# Tuning a nanobody against a Sel1 repeat protein, one side chain at a time

How do you grip a surface where acids, bases and greasy side chains lie close together? That is the problem posed by this site on a Sel1 repeat-containing protein from Chromatiales. Its helices and loops mix glutamates and arginines with leucines and isoleucines, so a group that suits one spot may be unwelcome a short distance away.

The target sequence, which may be one domain of the protein: MDLTHWADIGEPMAQGELGLMLLQAGQPERAIHWLEQAAKREDPDAMHWLGRCYICGEGVEADESLGLSWITRAAARGHLISQRQVAELGV

The starting binder, a nanobody (VHH): QVQLVQSGGGLVQAGGSLRLSCAASVRISSRSKMGWYRQAPGKQRELVADIISEVLTDYADSGKGRFTISRDNAKNTVYLQMNRLKPEDTAVYYCHAFIRGVPNGQAWGQGTQVTVSS

The predicted pose of the binder on its target:
């Protein structure tokens, strides 16, 4: 309840958390809405999850180049999992 | 239609280990996502782990450090190794695949019960 309120008024961490919850609930189209808003505010978790959605086409039309760009930007913002994945992919 | 055939699961004492397997009926691209969800009584289905290719692995916090997802692309199979099981891990575990570039390319396994006794 409070999470939805904070997401609605634009708090980026709340938007990222709501997006992840929607992904985990199997509602990826709704998740993309929130993940994109949080990722535009450079929330590293949202950048990471949004990137994965674009790579496999979950909730959006697949765009591997865009998805890899989001993961690389998450790594640049200190996201540890993204940093490991970027290093292993050689991008 | 892609069918997912799950195996593994069952009853185990706390601290024990189980390995879940899930084989797809057709070849699945390495760029497709495979993973595991679980649903405990009275709770929403939640992600446990997923994998794209062999590298893009992600884990939910509840099983982090105890669970390992892996994938054998030659066998079209994804595995979940679950160690140090706790009663809180008791749930029905579902295999999931999201198949890139295929209309209606999402598939779910039938589920397997995992019960962890104290």
């Amino acid at each position: 309840m409070d999470l939805t309120h904070w997401a609605d008024i634009g708090e980026p961490m709340a938007q990222g958390e709501l997006g992840l919850m929607l992904l985990q609930a199997g509602q990826p189209e709704r998740a993309i809405h929130w993940l994109e808003q949080a990722a535009k505010r450079e929330d590293p978790d949202a950048m990471h999850w949004l990137g994965r959605c674009y790579i496999c086409g979950e909730g959006v039309e697949a765009d591997e180049s865009l998805g890899l760009s989001w993961i690389t930007r998450a790594a640049a913002r200190g996201h540890l999992i993204s940093q490991r994945q970027v290093a292993e992919l050689g991008v | 239609q892609v069918q997912l055939v799950q195996s593994g699961g069952g009853l185990v004492q706390a601290g024990g280990s189980l390995r879940l397997s899930c084989a797809a009926s057709v070849r699945i691209s390495s760029r497709s996502k495979m993973g595991w969800y679980r649903q405990a009584p009275g709770k929403q289905r939640e992600l446990v782990a997923d994998i794209i290719s062999e590298v893009l692995t992600d884990y939910a916090d509840s099983g982090k450090g105890r669970f390992t997802i892996s994938r054998d692309n030659a066998k079209n199979t994804v595995y979940l190794q679950m160690n140090r099981l706790k009663p809180e891990d008791t749930a029905v575990y579902y295999c999931h695949a999201f198949i890139r570039g295929v209309p209606n390319g999402q598939a779910w396994g039938q589920g397997t019960q995992v019960t962890v006794s104290s």

Residues are numbered sequentially along each chain, with no antibody numbering scheme. All structures and effects here are computed, not measured, and come from comparing how modelled interfaces score. Each round makes one mutation in the working design, meaning the best binder so far, and is judged against it.

## Round 1: valine 55 to aspartate

The binder's Val55, in CDR2, rests against target Glu88. With aspartate there, predicted binding is essentially unchanged, and valine stays.

The new side chain touches target Glu88 and Leu89, bringing two negative charges close together. Elsewhere, binder Leu56 reaches target Ile55 and binder Gln106 hydrogen bonds to the backbone of target Gly26, while binder Leu47 leaves target Gln24. These shifts may offset the repulsion, or water may screen it.

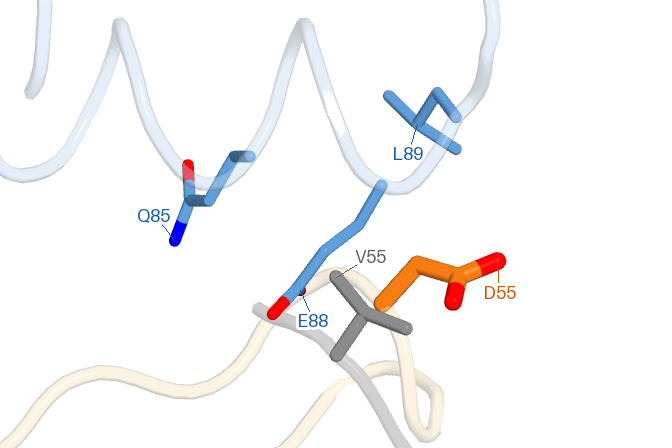
Valine 55 to aspartate beside target Gln85, Glu88 and Leu89, with the old side chain gray, the new one orange and target residues blue. Here and below, any dashes link polar atoms that lie close in one sampled model; only those that persist from model to model count as bonds in the text.

## Round 2: leucine 56 to aspartate

Binder Leu56, also in CDR2, makes a backbone hydrogen bond to target Arg52 and lies against target Gln85. Aspartate is predicted to be harmful, so it is dropped.

The variant cannot be placed reliably on the target, leaving no new contacts to read. A plausible explanation is that this spot favors a nonpolar group, since a carboxylate is costly to strip of water.

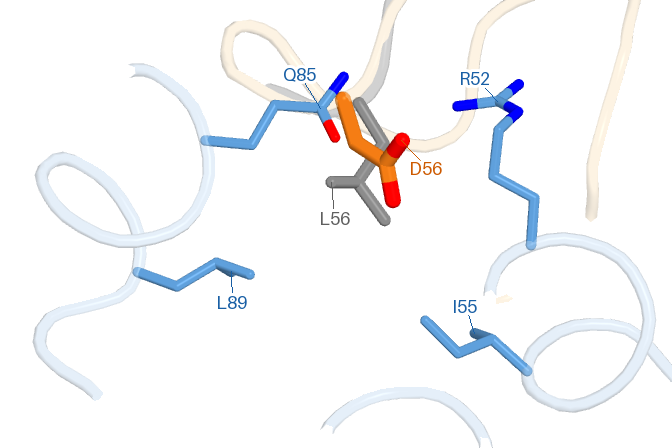
Leucine 56 to aspartate, overlaid on the earlier pose, with target Arg52, Ile55, Gln85 and Leu89.

## Round 3: lysine 33 to alanine

In CDR1, binder Lys33 forms a salt bridge with target Glu58 and touches target Cys56. Predicted affinity falls when it becomes alanine, and lysine is retained.

No trustworthy bound arrangement emerges. Alanine has neither the charge nor the reach to pair with the glutamate, which probably accounts for the loss.

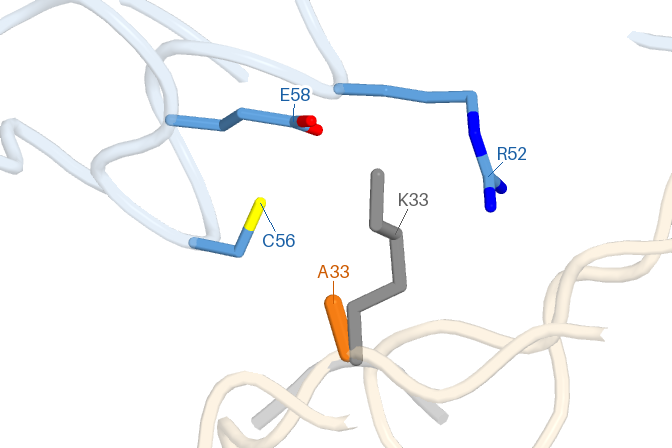
Lysine 33 to alanine, superimposed on the earlier pose, with target Arg52, Cys56 and Glu58.

## Round 4: threonine 57 to alanine

The binder's Thr57, in CDR2, engages target Gln85 through a backbone hydrogen bond. Predicted binding is improved by alanine, which joins the working design.

The backbone bond survives. Binder Leu56 now reaches target Leu89 and binder Asp58 gains a hydrogen bond to target Gln85, although binder Tyr37 loses touch with target Gln24. Removing threonine's branched side chain may let this stretch settle more comfortably against the helix.

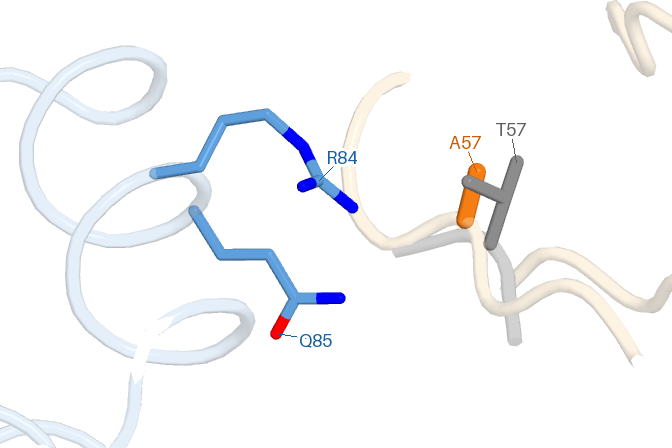
Threonine 57 to alanine near target Arg84 and Gln85.

## Round 5: valine 55 to leucine

In the current working design, binder Val55 contacts target Glu88 and Leu89. The leucine variant is inferior by the score and is set aside.

Though larger, leucine only grazes target Gln85, Glu88 and Leu89. Binder Ile52 gains contact with target Ile55, but binder Phe98 loses target Cys56. Since the compact aspartate was tolerated, fit may matter more than hydrophobicity here.

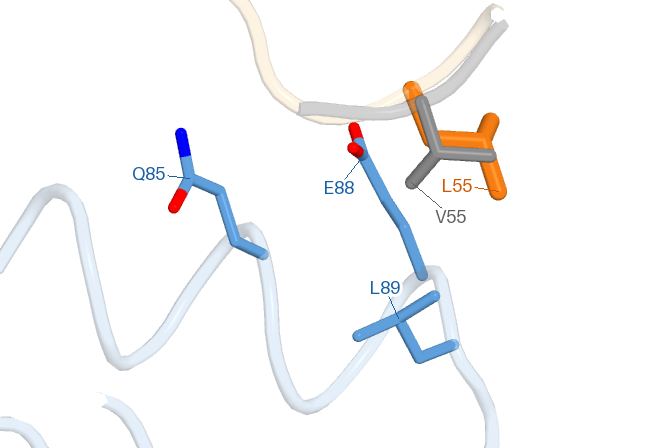
Valine 55 to leucine alongside target Gln85, Glu88 and Leu89.

## Round 6: isoleucine 51 to serine

Binder Ile51, in CDR2, makes only glancing contact with target Arg52. Serine is predicted to be very harmful, and isoleucine remains.

The model finds no dependable pose, and the original contact is too slight to explain that. In nanobodies this residue usually points into the domain's core, so a small polar replacement may undermine the support for CDR2.

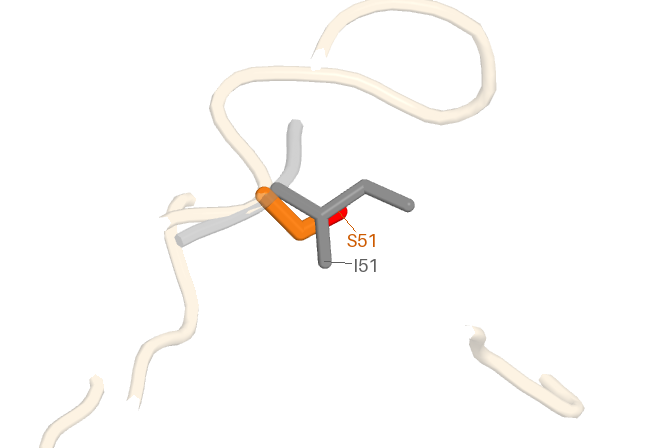
Isoleucine 51 to serine, overlaid on the earlier pose, with no target residue near enough to draw.

## Round 7: arginine 100 to serine

Binder Arg100, in CDR3, hydrogen bonds to the backbone of target Ile55 and leans on target Cys56 and Ala62. With serine, predicted affinity rises, and the mutation is carried forward.

Serine merely brushes target Cys56, Gly57 and Ala62, and binder Arg31 loses its salt bridge with target Glu64. The contacts therefore do not explain the gain. Perhaps the long, flexible arginine costs more to accommodate than its interactions repay.

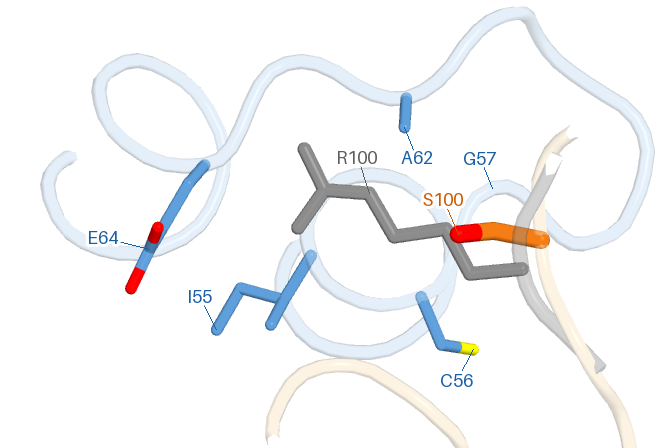
Arginine 100 to serine among target Ile55, Cys56, Gly57, Ala62 and Glu64.

## Round 8: isoleucine 52 to valine

The binder's Ile52, in CDR2, sits against target Arg52 and Cys56. Shortening it to valine reduces predicted binding, so the working design stands.

Valine touches target Ile55 and Cys56 but no longer Arg52. Binder Ala57 also loses a backbone hydrogen bond to target Arg84. Isoleucine's extra carbon seems to fill useful space beside target Arg52.

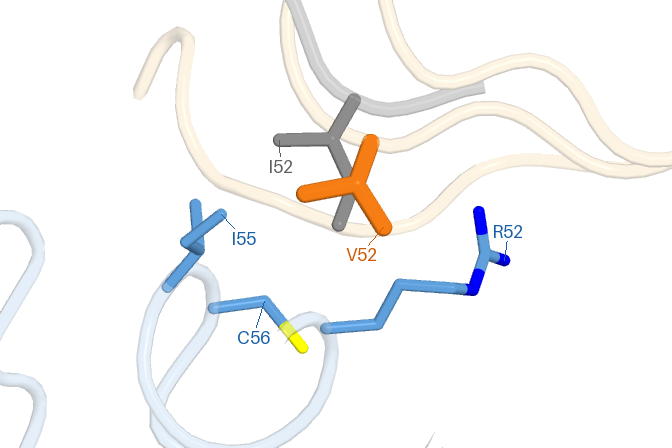
Isoleucine 52 to valine with target Arg52, Ile55 and Cys56.

## Round 9: lysine 33 to histidine

Binder Lys33 is still paired with target Glu58. Predicted affinity falls sharply with histidine, which is discarded.

The complex has no convincing geometry. Histidine is shorter than lysine and mostly uncharged at neutral pH, so, like alanine, it probably cannot sustain the salt bridge.

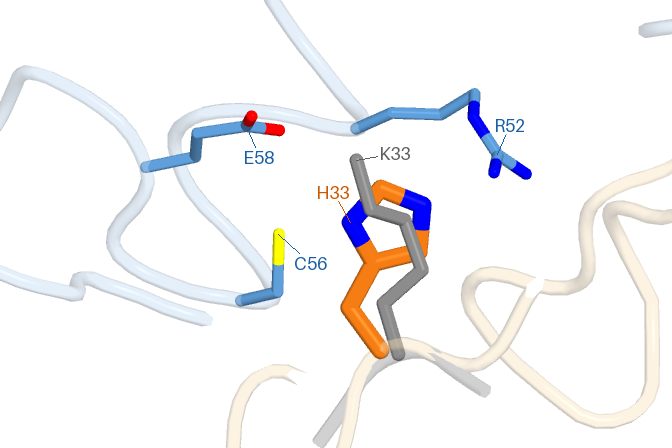
Lysine 33 to histidine, placed on the earlier pose, with target Arg52, Cys56 and Glu58.

## Round 10: aspartate 50 to serine

In CDR2, binder Asp50 forms a salt bridge with target Arg52. The serine variant is far inferior by the score, and aspartate is kept.

Its placement on the target is uncertain. A hydroxyl can accept a hydrogen bond but cannot balance arginine's charge, which suggests that polarity alone is insufficient.

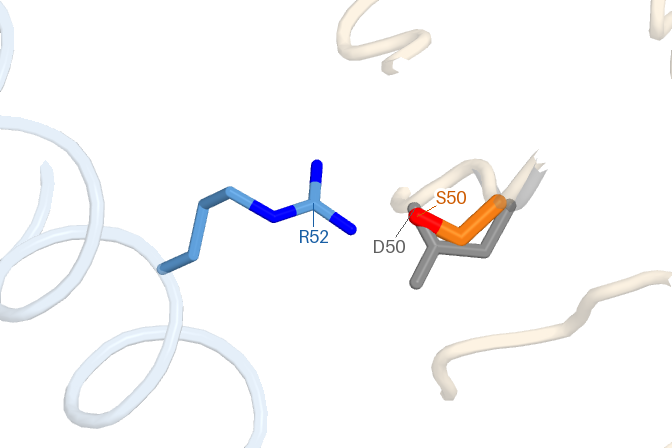
Aspartate 50 to serine, overlaid on the earlier pose, next to target Arg52.

## Round 11: lysine 33 to aspartate

This mutation reverses the charge of binder Lys33, the partner of target Glu58. Predicted binding is greatly reduced, so lysine stays.

No reliable pose is found. An acid facing an acid would repel, but the neutral replacements also lost ground, so the common cause is likely the missing long, positive side chain.

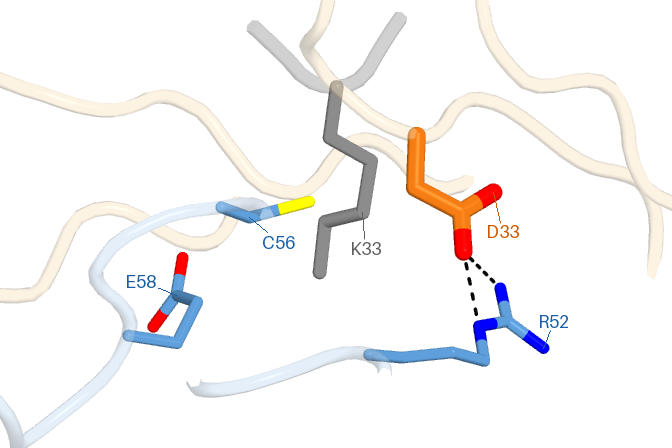
Lysine 33 to aspartate near target Arg52, Cys56 and Glu58.

## Round 12: aspartate 50 to lysine

Here the charge is reversed at binder Asp50, which pairs with target Arg52. The change is predicted to be strongly harmful and is not adopted.

The model cannot settle on a bound arrangement. Lysine would bring extra length and positive charge toward the arginine. Taken with serine, this points to a need for the carboxylate itself.

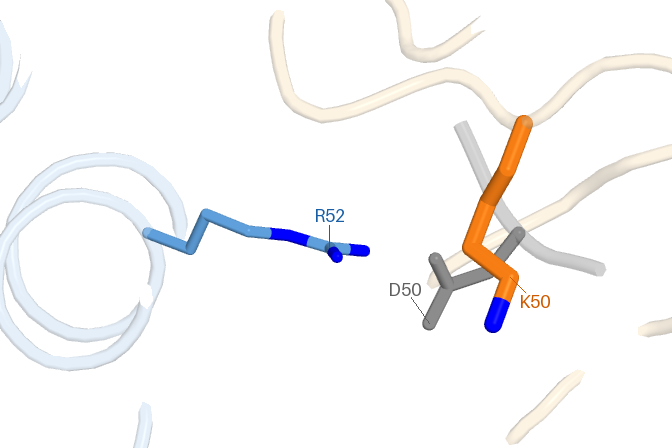
Aspartate 50 to lysine beside target Arg52.

## Round 13: phenylalanine 98 to tyrosine

Binder Phe98, in CDR3, lies across target Cys56, Gly57 and Glu58. Adding a hydroxyl lowers predicted affinity, and phenylalanine remains.

Tyrosine hydrogen bonds to the backbone of target Gly57 and still touches Gly57 and Glu58, but gives up Cys56. The ring may shift to satisfy its hydroxyl, trading snug packing for a bond that water could equally supply.

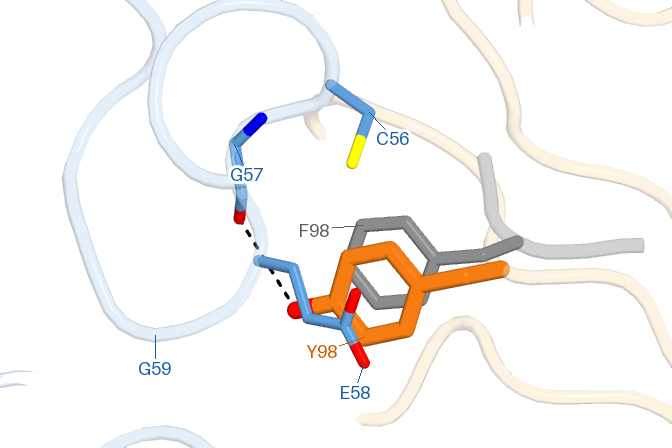
Phenylalanine 98 to tyrosine against target Cys56, Gly57, Glu58 and Gly59.

## Round 14: arginine 31 to glutamate

Binder Arg31, in CDR1, touches target Glu64, though their salt bridge disappeared in round 7. Glutamate is predicted to be harmless but no real help, so arginine is retained.

The new acid rests against target Glu64 despite their like charges, and binder Ser100 gains contact with target Cys56. This position is probably exposed enough for water to soften the repulsion.

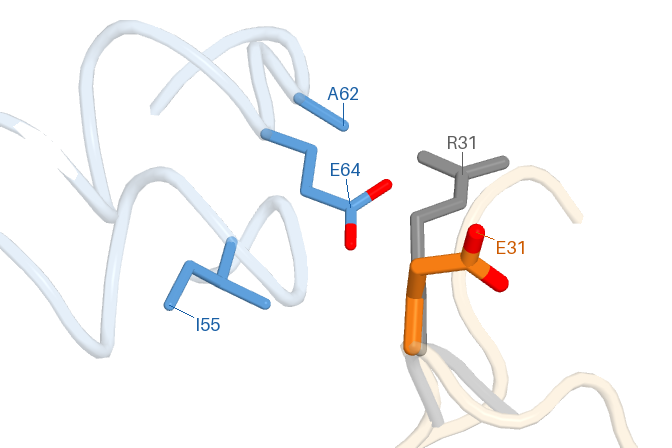
Arginine 31 to glutamate near target Ile55, Ala62 and Glu64.

## Round 15: alanine 57 to proline

Binder Ala57 makes backbone hydrogen bonds with target Arg84 and Gln85. With proline, predicted affinity drops steeply, and alanine stays.

The variant has no credible docked pose. Proline lacks the amide hydrogen that both threonine and alanine offer, and it restricts backbone angles. Either feature could disrupt a contact made through the main chain.

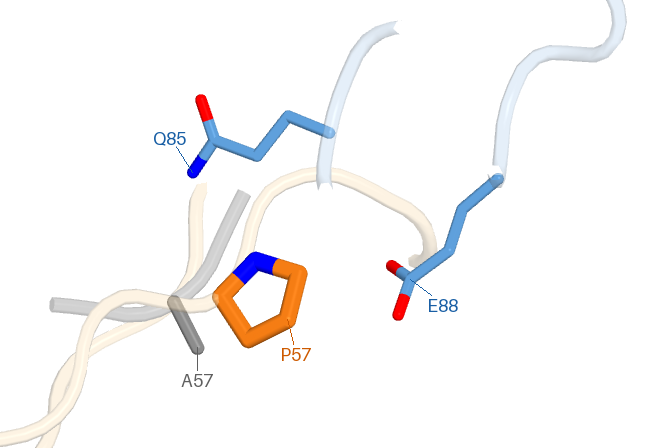
Alanine 57 to proline with target Gln85 and Glu88.

## Round 16: leucine 56 to phenylalanine

Binder Leu56 touches target Gln85 and holds target Arg52 by a backbone hydrogen bond. The phenylalanine variant is superior by the score and becomes the working design.

Both interactions persist, and the ring also reaches target Ile55, Leu68, Ile71 and Leu89. Binder Val55 picks up target Gln85, while binder Ala57 loses its bond to target Arg84. The ring appears to fill a hydrophobic pocket that leucine only partly occupies, which also fits the poor showing of aspartate.

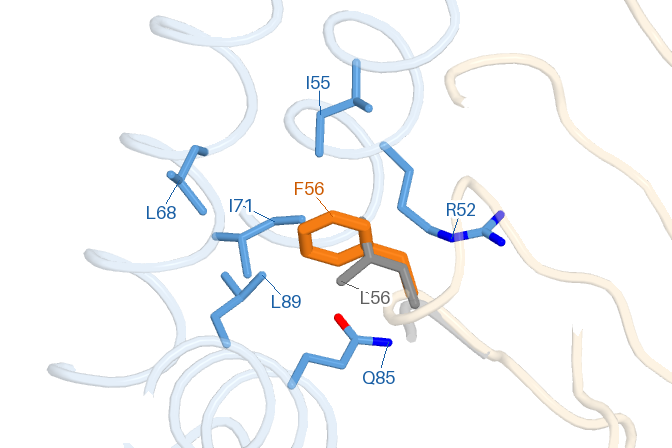
Leucine 56 to phenylalanine amid target Arg52, Ile55, Leu68, Ile71, Gln85 and Leu89.

## Round 17: glutamine 106 to tyrosine

Binder Gln106, in CDR3, has no consistent contact with the target. Tyrosine improves predicted binding and is kept.

Its ring lies on target Gly26, Pro28 and Glu58, and it hydrogen bonds to that glutamate. Binder Tyr37 regains target Gln24, and binder Val55 adds a backbone bond to target Gln85. Meanwhile binder Arg31, Asp58 and Ser100 lose packing against target Glu64, Trp49 and Gly57, respectively. The gain likely comes from covering fresh surface, as aromatic rings sit well on proline and glycine.

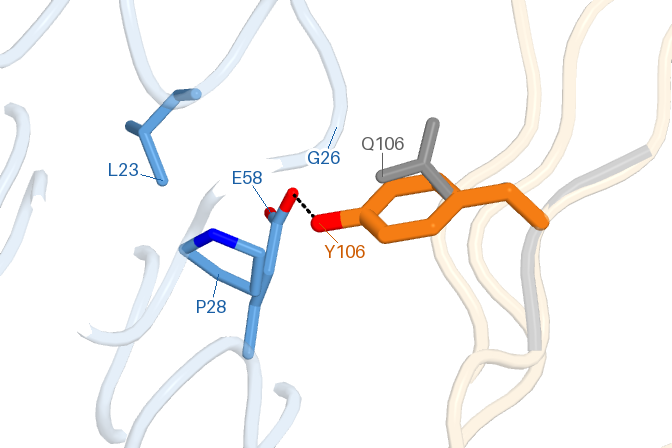
Glutamine 106 to tyrosine, with the old binder overlaid on the new pose, near target Leu23, Gly26, Pro28 and Glu58.

## The resulting design

The best design overall: QVQLVQSGGGLVQAGGSLRLSCAASVRISSRSKMGWYRQAPGKQRELVADIISEVFADYADSGKGRFTISRDNAKNTVYLQMNRLKPEDTAVYYCHAFISGVPNGYAWGQGTQVTVSS

It combines threonine 57 to alanine, arginine 100 to serine, leucine 56 to phenylalanine and glutamine 106 to tyrosine. Its predicted binding is much improved over the start, and its interface is modelled with confidence.

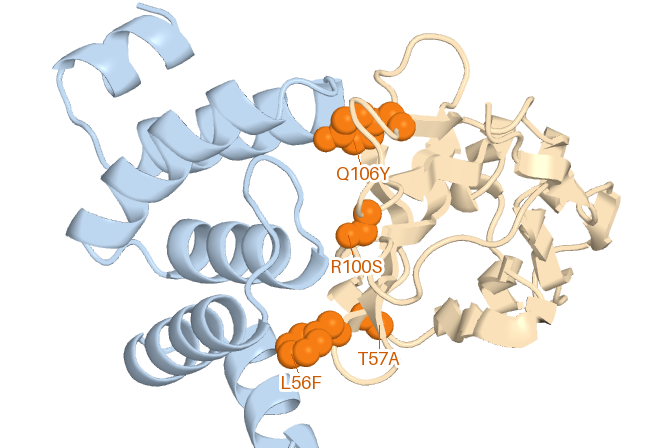
The final complex, with the target pale blue, the binder pale orange and the side chains that differ from the start as orange spheres.

## What this target wants

The predictions favor two charged anchors on the binder: Lys33 opposite target Glu58, and Asp50 opposite target Arg52. Binder Asp58 also pairs with that arginine, though it was never varied. Charge matters much less at binder positions 31 and 55, where an acid is tolerated beside a target glutamate.

Around those anchors, the predictions reward well-fitted packing. Binder Phe56 occupies the pocket lined by target Ile55, Leu68 and Ile71, binder Ile52 and Phe98 cover target Cys56, and binder Tyr106 extends the interface over target Gly26 and Pro28. Small side chains are preferred at binder positions 57 and 100, with the backbone at 57 free to bond to target Gln85.

The changes the predictions disfavor are neutralizing or reversing either anchor and, elsewhere on the binder, placing an acid at 56, proline at 57, leucine at 55, valine at 52 or tyrosine at 98. They also favor leaving binder Ile51 intact, even though it hardly meets the target.